Side chains at a minibinder interface with a Roadblock/LAMTOR2 domain

The surface covered by this binder consisted of an exposed strand edge and the largely nonpolar faces of the neighbouring helices. It belonged to a Roadblock/LAMTOR2 domain-containing protein from Gammaproteobacteria. The 64-residue minibinder paired its own strand with that edge and laid two helices against the target. All structures and binding outcomes described here were computed, and none was measured.

Target sequence: MAKAVASIPECLAGGVVDMDSGMLVGVKTVDSHPQEVLDMLSAATHDLFQGPNVVTIENMFKKARGLDLDDFHYFKEIIVNSENLIHVFIRGKQNPQYVTTFVCRLSANLGMVLTKARAQMPILEAAI

Starting binder: GKVRKLTKKELEKALEGIEIMRQAYLKAMDDFEKNDGEGDFTVTVNISAELFFLYMMLMYLKRQ

Modelled complex:
Amino acid sequence: MAKAVASIPECLAGGVVDMDSGMLVGVKTVDSHPQEVLDMLSAATHDLFQGPNVVTIENMFKKARGLDLDDFHYFKEIIVNSENLIHVFIRGKQNPQYVTTFVCRLSANLGMVLTKARAQMPILEAAI
Amino acid sequence: GKVRKLTKKELEKALEGIEIMRQAYLKAMDDFEKNDGEGDFTVTVNISAELFFLYMMLMYLKRQ
């Protein structure tokens, strides 16, 4: 994780969330952070990909297309842009139960952030 | 440190954040379908820091 954070432009923090447990299984921050903030990040990451609101939307999509209402989750990447920060969330390709999250300053080039974050995914997944 | 409960105004803003996120998920699904089901589902959203923070806080508090 530390190497990934160092390689991503303007990156302030990175972590891996286990979607089955909702727990943060690895974290690196540039500054110290209270445990409560880290707990919020892990819960938010879980809910962004597999929360009740997301599952409802996925089920509507499946029903509209005549598909089974199974446990498949469609969303692979979520990018949240605000006036302060860029949040990047990437689901593992080999290990879809893991979601990697990065937080960068808004001044970062989004294209470079995404390119670098995606390049780190195989490395981070191999280390799990 | 227990996270404080949301005020009525903060809750209303968190619900606004939920709607913004919901529209972003719907757009990502529409875009995937327009690409004939090819490529990855990617959600991109622009949301104020206040709304996103309150959205995250609401999700965290609901899990307790």

Each variant made two swaps in the incumbent, meaning the best binder so far. Swaps were carried forward only when the variant took its place.

The first variant, p.Tyr25Val with p.Thr44Ile, ranked level with the start. On the binder's first helix, Tyr25 had hydrogen-bonded to the backbone of target Leu48. Valine gave up that bond and the reach to target Ile78 but still met Val54, Ile57 and Phe75, which may have sufficed. Strand position 44 only grazed the target with either side chain.

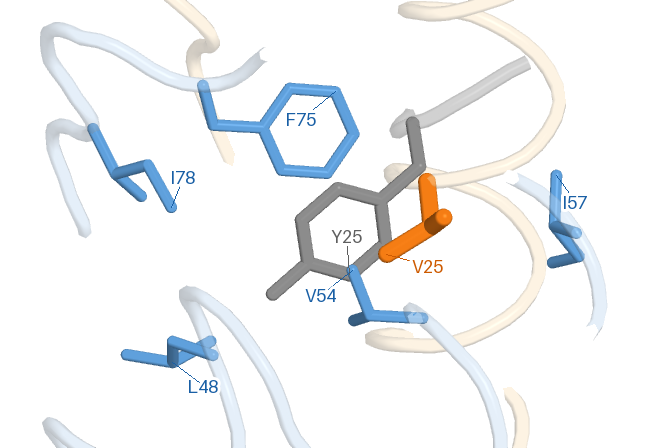
The p.Tyr25Val swap, with the old side chain gray, the new one orange, and target Leu48, Val54, Ile57, Phe75 and Ile78 blue. Each close-up shows one of several predicted models, with close polar atoms joined by dashes; the discussion ignores those that don't recur across predictions.

Combining p.Ile18Gln with p.Phe41Ile gave a better predicted binder, which became the incumbent. On the binder's strand, Ile41 kept phenylalanine's contacts with target Tyr74 and Phe75, along with the backbone pairing. Gln18, on the first helix, merely brushed target Asp47 and Asn53. Beta-branched isoleucine suits strands and glutamine suits exposed helices, so either swap could have contributed.

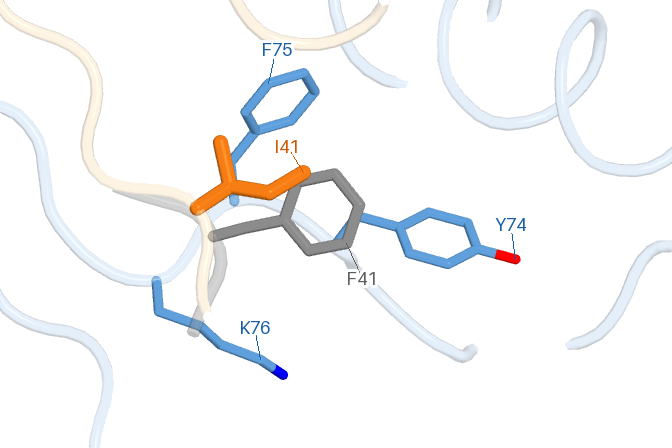
The p.Phe41Ile swap beside target Tyr74, Phe75 and Lys76.

The predicted effect of p.Tyr25Leu with p.Tyr55Glu was neutral. Leu25 retained only target Phe75, while Glu55, on the second helix, lost tyrosine's hold on target Ala44, Asp47 and Leu48. Binder Arg63 traded its hydrogen bond to target Gly22 for one to His46, but the contacts did not readily explain why so much lost packing was tolerated.

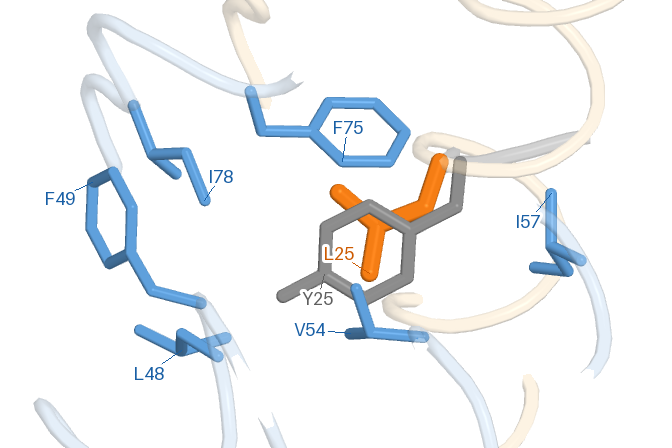
The p.Tyr25Leu swap among target Leu48, Val54, Phe75 and Ile78.

With p.Met29Ile and p.Val45Leu, the ranking was essentially unchanged. Ile29, on the first helix, stayed against target Ile57, Phe61 and Phe75 but no longer reached Tyr74. On the strand, the longer Leu45 added contact with target Ile78 and Val80, just as binder Val43 and Met21 lost theirs. Packing seemed to have been redistributed without net gain.

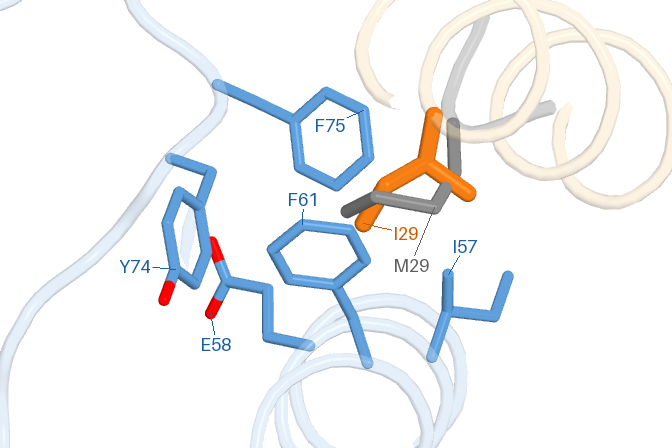
The p.Met29Ile swap near target Ile57, Phe61, Tyr74 and Phe75.

A variant carrying p.Phe53Tyr and p.Tyr60Phe was expected neither to help nor to hurt. On the second helix, position 53 still rested on target Met40, and position 60 on target Glu36, Asp39 and Met40. The rings apparently did the packing, with or without a hydroxyl.

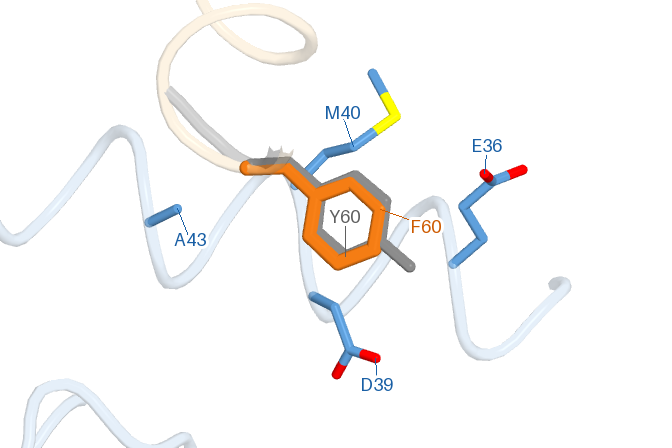
The p.Tyr60Phe swap beside target Glu36, Asp39 and Met40.

The pair p.Val43Ala and p.Ala49Asp ranked alongside the incumbent. On the strand, Ala43 kept its backbone pairing and its contact with target Phe75 but lost Ile78. Asp49, on the second helix, added hydrogen bonds to the target loop from Ser82 to Asn84. It also brought a negative charge close to target Glu83, which may have offset them.

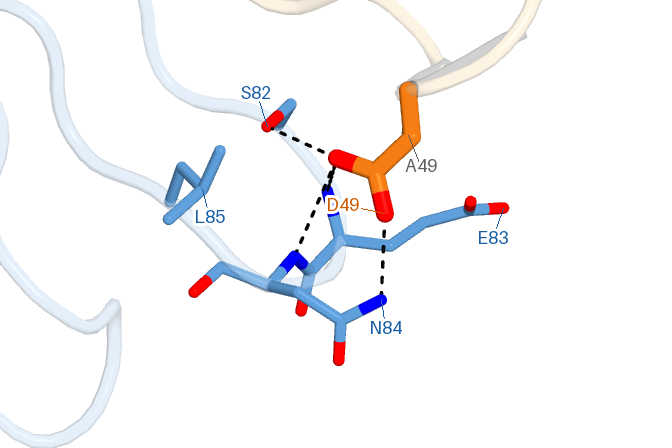
The p.Ala49Asp swap at target Ser82, Glu83 and Asn84.

When p.Asp36Gly accompanied p.Val43Ala, the design was predicted to bind more tightly and became the incumbent. Ala43 again lost target Ile78. In the binder's loop, Asp36 had made no lasting contact, and Gly36 just reached target Arg65. Nearby, binder Asp40 gained a salt bridge to target Lys76, and binder Ile41 a backbone hydrogen bond to target Tyr74. Glycine may have let the loop settle, although neither swap was tested alone.

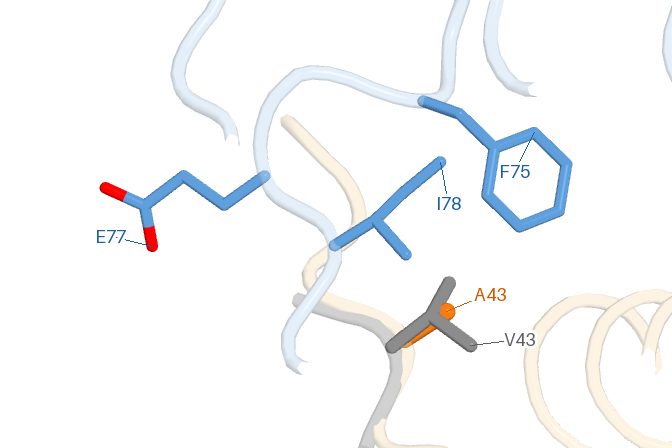
The p.Val43Ala swap beside target Phe75, Glu77 and Ile78.

Next, p.Thr42Asn with p.Glu50Lys ranked far worse, and the complex could not be modelled reliably. Strand residue Thr42 had lain against target Glu77 and hydrogen-bonded to it, whereas Glu50, on the second helix, had no stable partner on the target. Asparagine's poorer fit to strands was a plausible cause, but the charge reversal could also have mattered.

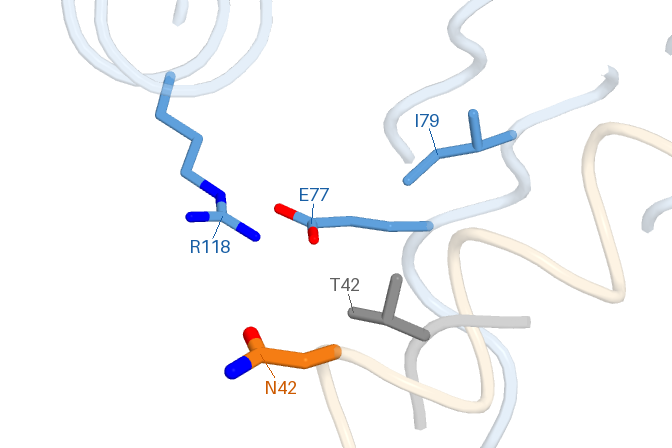
The p.Thr42Asn swap, laid onto the incumbent's pose, near target Glu77, Ile79 and Arg118.

Together, p.Arg22Ser and p.Gly36Thr were expected to hurt. On the first helix, serine replaced arginine's packing against target Asn53 with a hydrogen bond. Thr36 lost the faint contact with target Arg65, which formed a salt bridge with binder Glu33. The new polar contacts perhaps failed to repay the loss of a long side chain or of glycine's flexibility.

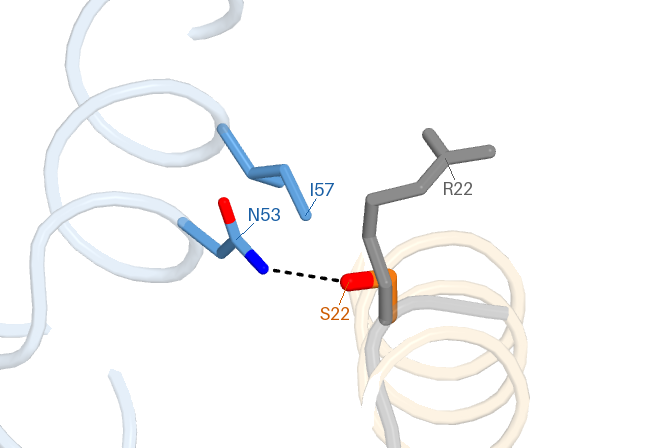
The p.Arg22Ser swap beside target Asn53 and Ile57.

The variant with p.Gly37Pro and p.Ile47Glu was a far poorer predicted binder, with no dependable placement on the target. Both original residues had formed hydrogen bonds through their backbones, loop Gly37 to target Arg65 and strand Ile47 to target Asn81. Proline could have distorted the loop, and glutamate could have unsettled the strand by putting charge in a nonpolar position.

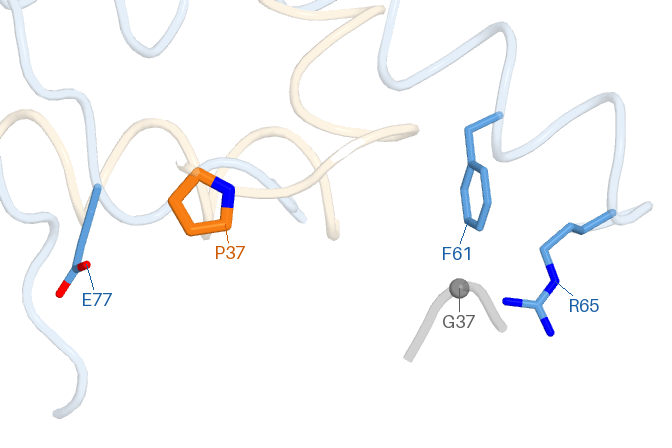
The p.Gly37Pro swap, laid onto the incumbent's pose, near target Phe61, Arg65 and Glu77.

For p.Phe32Ile with p.Met57Arg, the predicted effect was strongly negative. Phe32, on the first helix, had nestled against target Phe61 and Tyr74, while isoleucine scarcely reached Phe61. Arg57, on the second helix, kept methionine's contact with target Met40. The salt bridge from binder Asp40 to target Lys76 also disappeared. Lost aromatic packing looked the likelier cause, though arginine could not be cleared.

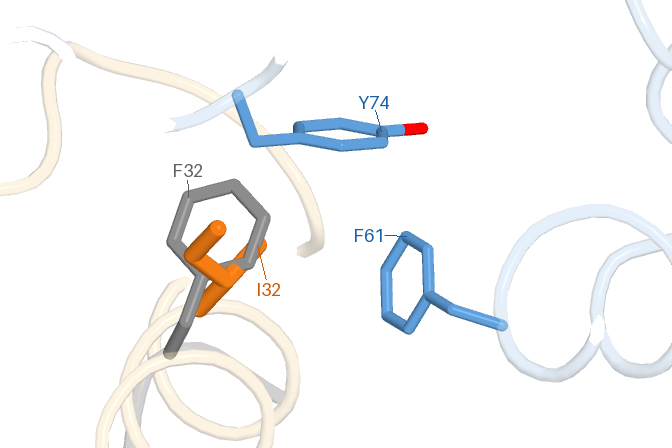
The p.Phe32Ile swap beside target Phe61 and Tyr74.

A design bearing p.Tyr25Asn and p.Ala28Lys was predicted to bind much more weakly, and its pose was uncertain. Tyr25 had filled the patch formed by target Leu48, Val54, Ile57, Phe75 and Ile78, with its helix neighbour Ala28 also against Phe75. A short amide and a long charged side chain were probably poor partners for so oily a surface.

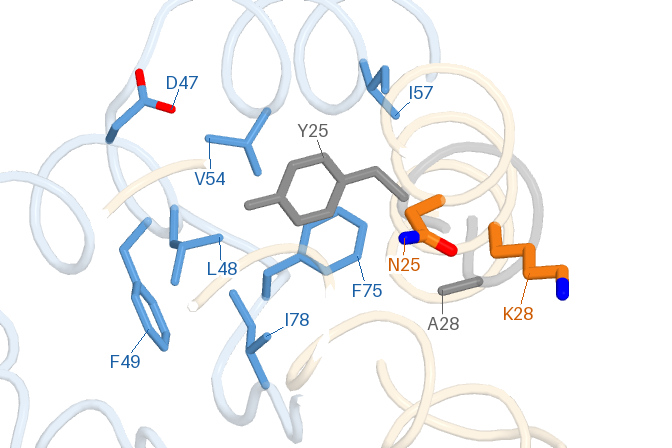
The p.Tyr25Asn and p.Ala28Lys swaps, laid onto the incumbent's pose, near target Leu48, Val54, Ile57, Phe75 and Ile78.

Pairing p.Tyr25Leu with p.Thr44Ile produced a variant that ranked far worse and had no trustworthy pose. Leucine removed the ring and the hydroxyl that bonded to target Leu48, while Thr44 had only skimmed target Ile79 and Asn81. Each swap had been tolerated earlier, with another partner and in another incumbent. Possibly Tyr25 mattered more once binder Ala43 no longer reached target Ile78, or the combination itself was at fault.

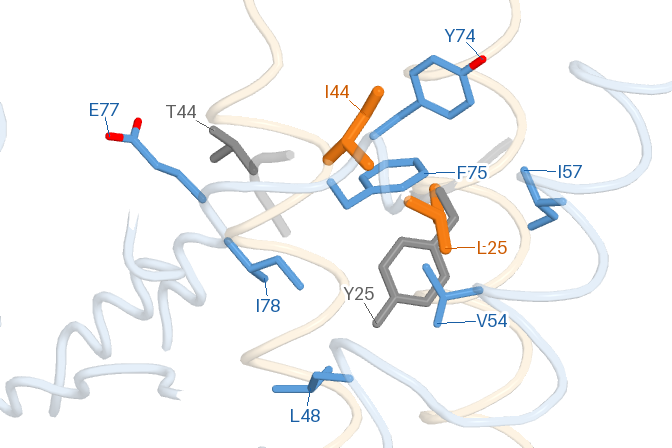
The p.Tyr25Leu and p.Thr44Ile swaps, laid onto the incumbent's pose, near target Leu48, Phe75, Glu77 and Ile78.

The swaps p.Phe32Leu and p.Glu38His made a poorer predicted binder. Leu32 still met target Phe61 and Tyr74, but binder Tyr25 slipped off target Ile78. In the loop, His38 lost glutamate's glancing contact with target Arg65. Leucine may have fitted the aromatic pair less well than a ring, and removing an acid near arginine may have added to the cost.

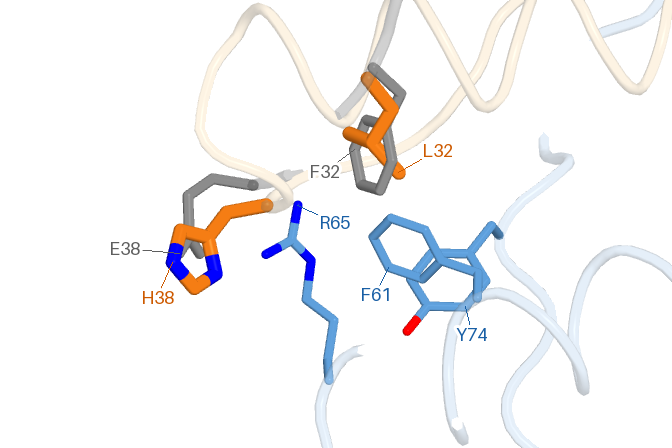
The p.Phe32Leu and p.Glu38His swaps near target Phe61, Arg65 and Tyr74.

Introducing p.Ile47Val and p.Met57Lys left the ranking about where it was. Val47, still nonpolar and beta-branched, preserved the backbone pairing with target Asn81. Lys57 lay against target Met40 as methionine had, presumably using its hydrocarbon stem. A positive charge at binder position 57 therefore seemed tolerable in itself.

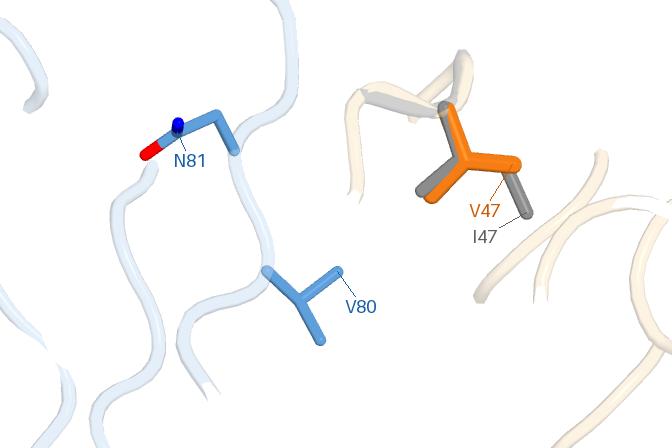
The p.Ile47Val swap beside target Val80 and Asn81.

The predicted effect of p.Val3His with p.Met21Ile was positive, and both swaps were kept. Near the binder's amino terminus, His3 gave up valine's contact with target Glu36. On the first helix, Ile21 sat against target Leu48, as methionine had. With no contact gained, the cause remained unclear, although a less flexible side chain may have cost less to fix in place.

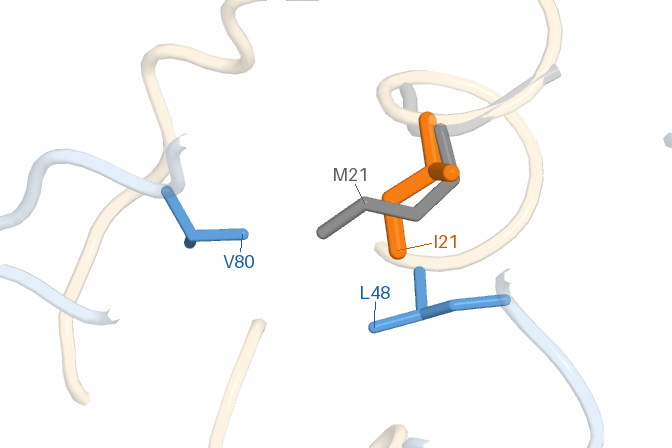
The p.Met21Ile swap near target Leu48 and Val80.

Against this incumbent, p.Phe32Asp with p.Tyr60Trp was expected to hurt. Asp32 formed a salt bridge with target Arg65 but abandoned Phe61 and Tyr74, and binder Met29 and Glu33 also lost packing. Trp60 covered the same target residues as tyrosine. The ion pair may have been a poor exchange for aromatic contact, though tryptophan could have shared the blame.

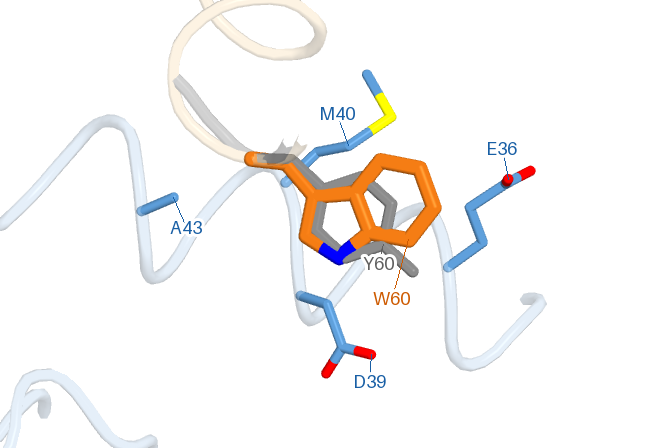
The p.Tyr60Trp swap beside target Glu36, Asp39 and Met40.

With p.Phe52Met and p.Tyr60Trp, the design was predicted to bind more weakly. On the second helix, Phe52 had spanned target Val80 and His87, and methionine held only Val80. Trp60 again found no new partner, and extra packing by binder Ala28 and Met29 did not compensate. Either the missing ring or tryptophan's bulk could have been responsible.

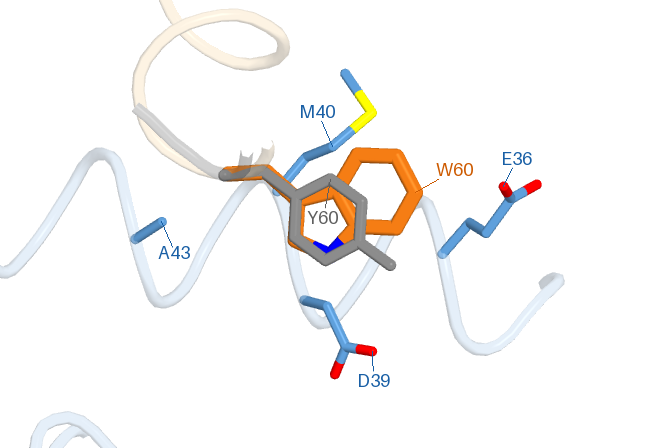
The p.Tyr60Trp swap with target Glu36, Asp39, Met40 and Ala43.

The best design overall was the variant that added p.Val3His and p.Met21Ile to the retained p.Ile18Gln, p.Phe41Ile, p.Asp36Gly and p.Val43Ala. It ranked far better than the start, and its interface was predicted with confidence.

Final binder: GKHRKLTKKELEKALEGQEIIRQAYLKAMDDFEKNGGEGDITATVNISAELFFLYMMLMYLKRQ

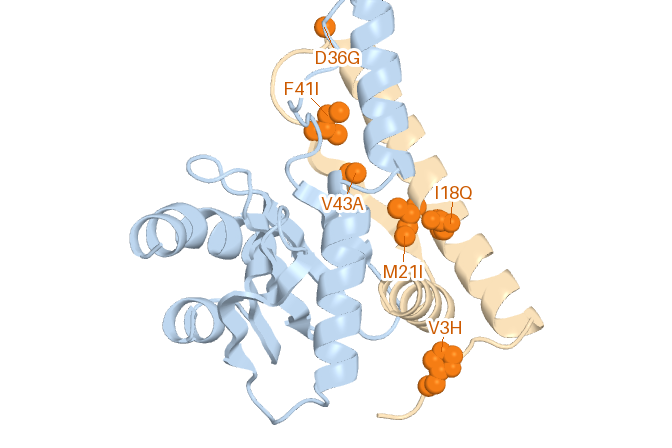
The whole final complex, with the target pale blue, the binder pale orange, and side chains that differ from the start as orange spheres.

The predictions favored a binder whose strand, from position 41 to 47, paired with the target backbone between Tyr74 and Asn81. The best version had beta-branched residues at 41, 42, 45 and 47 and alanine at 43, preceded by a loop with glycines at 36 and 37. On the first helix they favored nonpolar side chains: isoleucine at 21 against target Leu48, tyrosine at 25 to fill the oily patch and bond to the target backbone, methionine or isoleucine at 29, and phenylalanine at 32 against target Phe61 and Tyr74. On the second helix they favored phenylalanine at 52 against target Val80 and His87, and accepted phenylalanine or tyrosine at 53 and 60 over target Met40.

Because swaps came in pairs, the warnings for single binder positions remained inferences. Every variant that replaced Phe32 or introduced Trp60 ranked worse. The predictions also went against designs with polar replacements at 25 and 28, serine at 22, a stiffer loop at 36 or 37, or asparagine at 42 or glutamate at 47 in the strand. Smaller nonpolar residues at 25 passed only in earlier incumbents. On the whole, the predictions favored preserving strand pairing and aromatic packing over adding side-chain hydrogen bonds.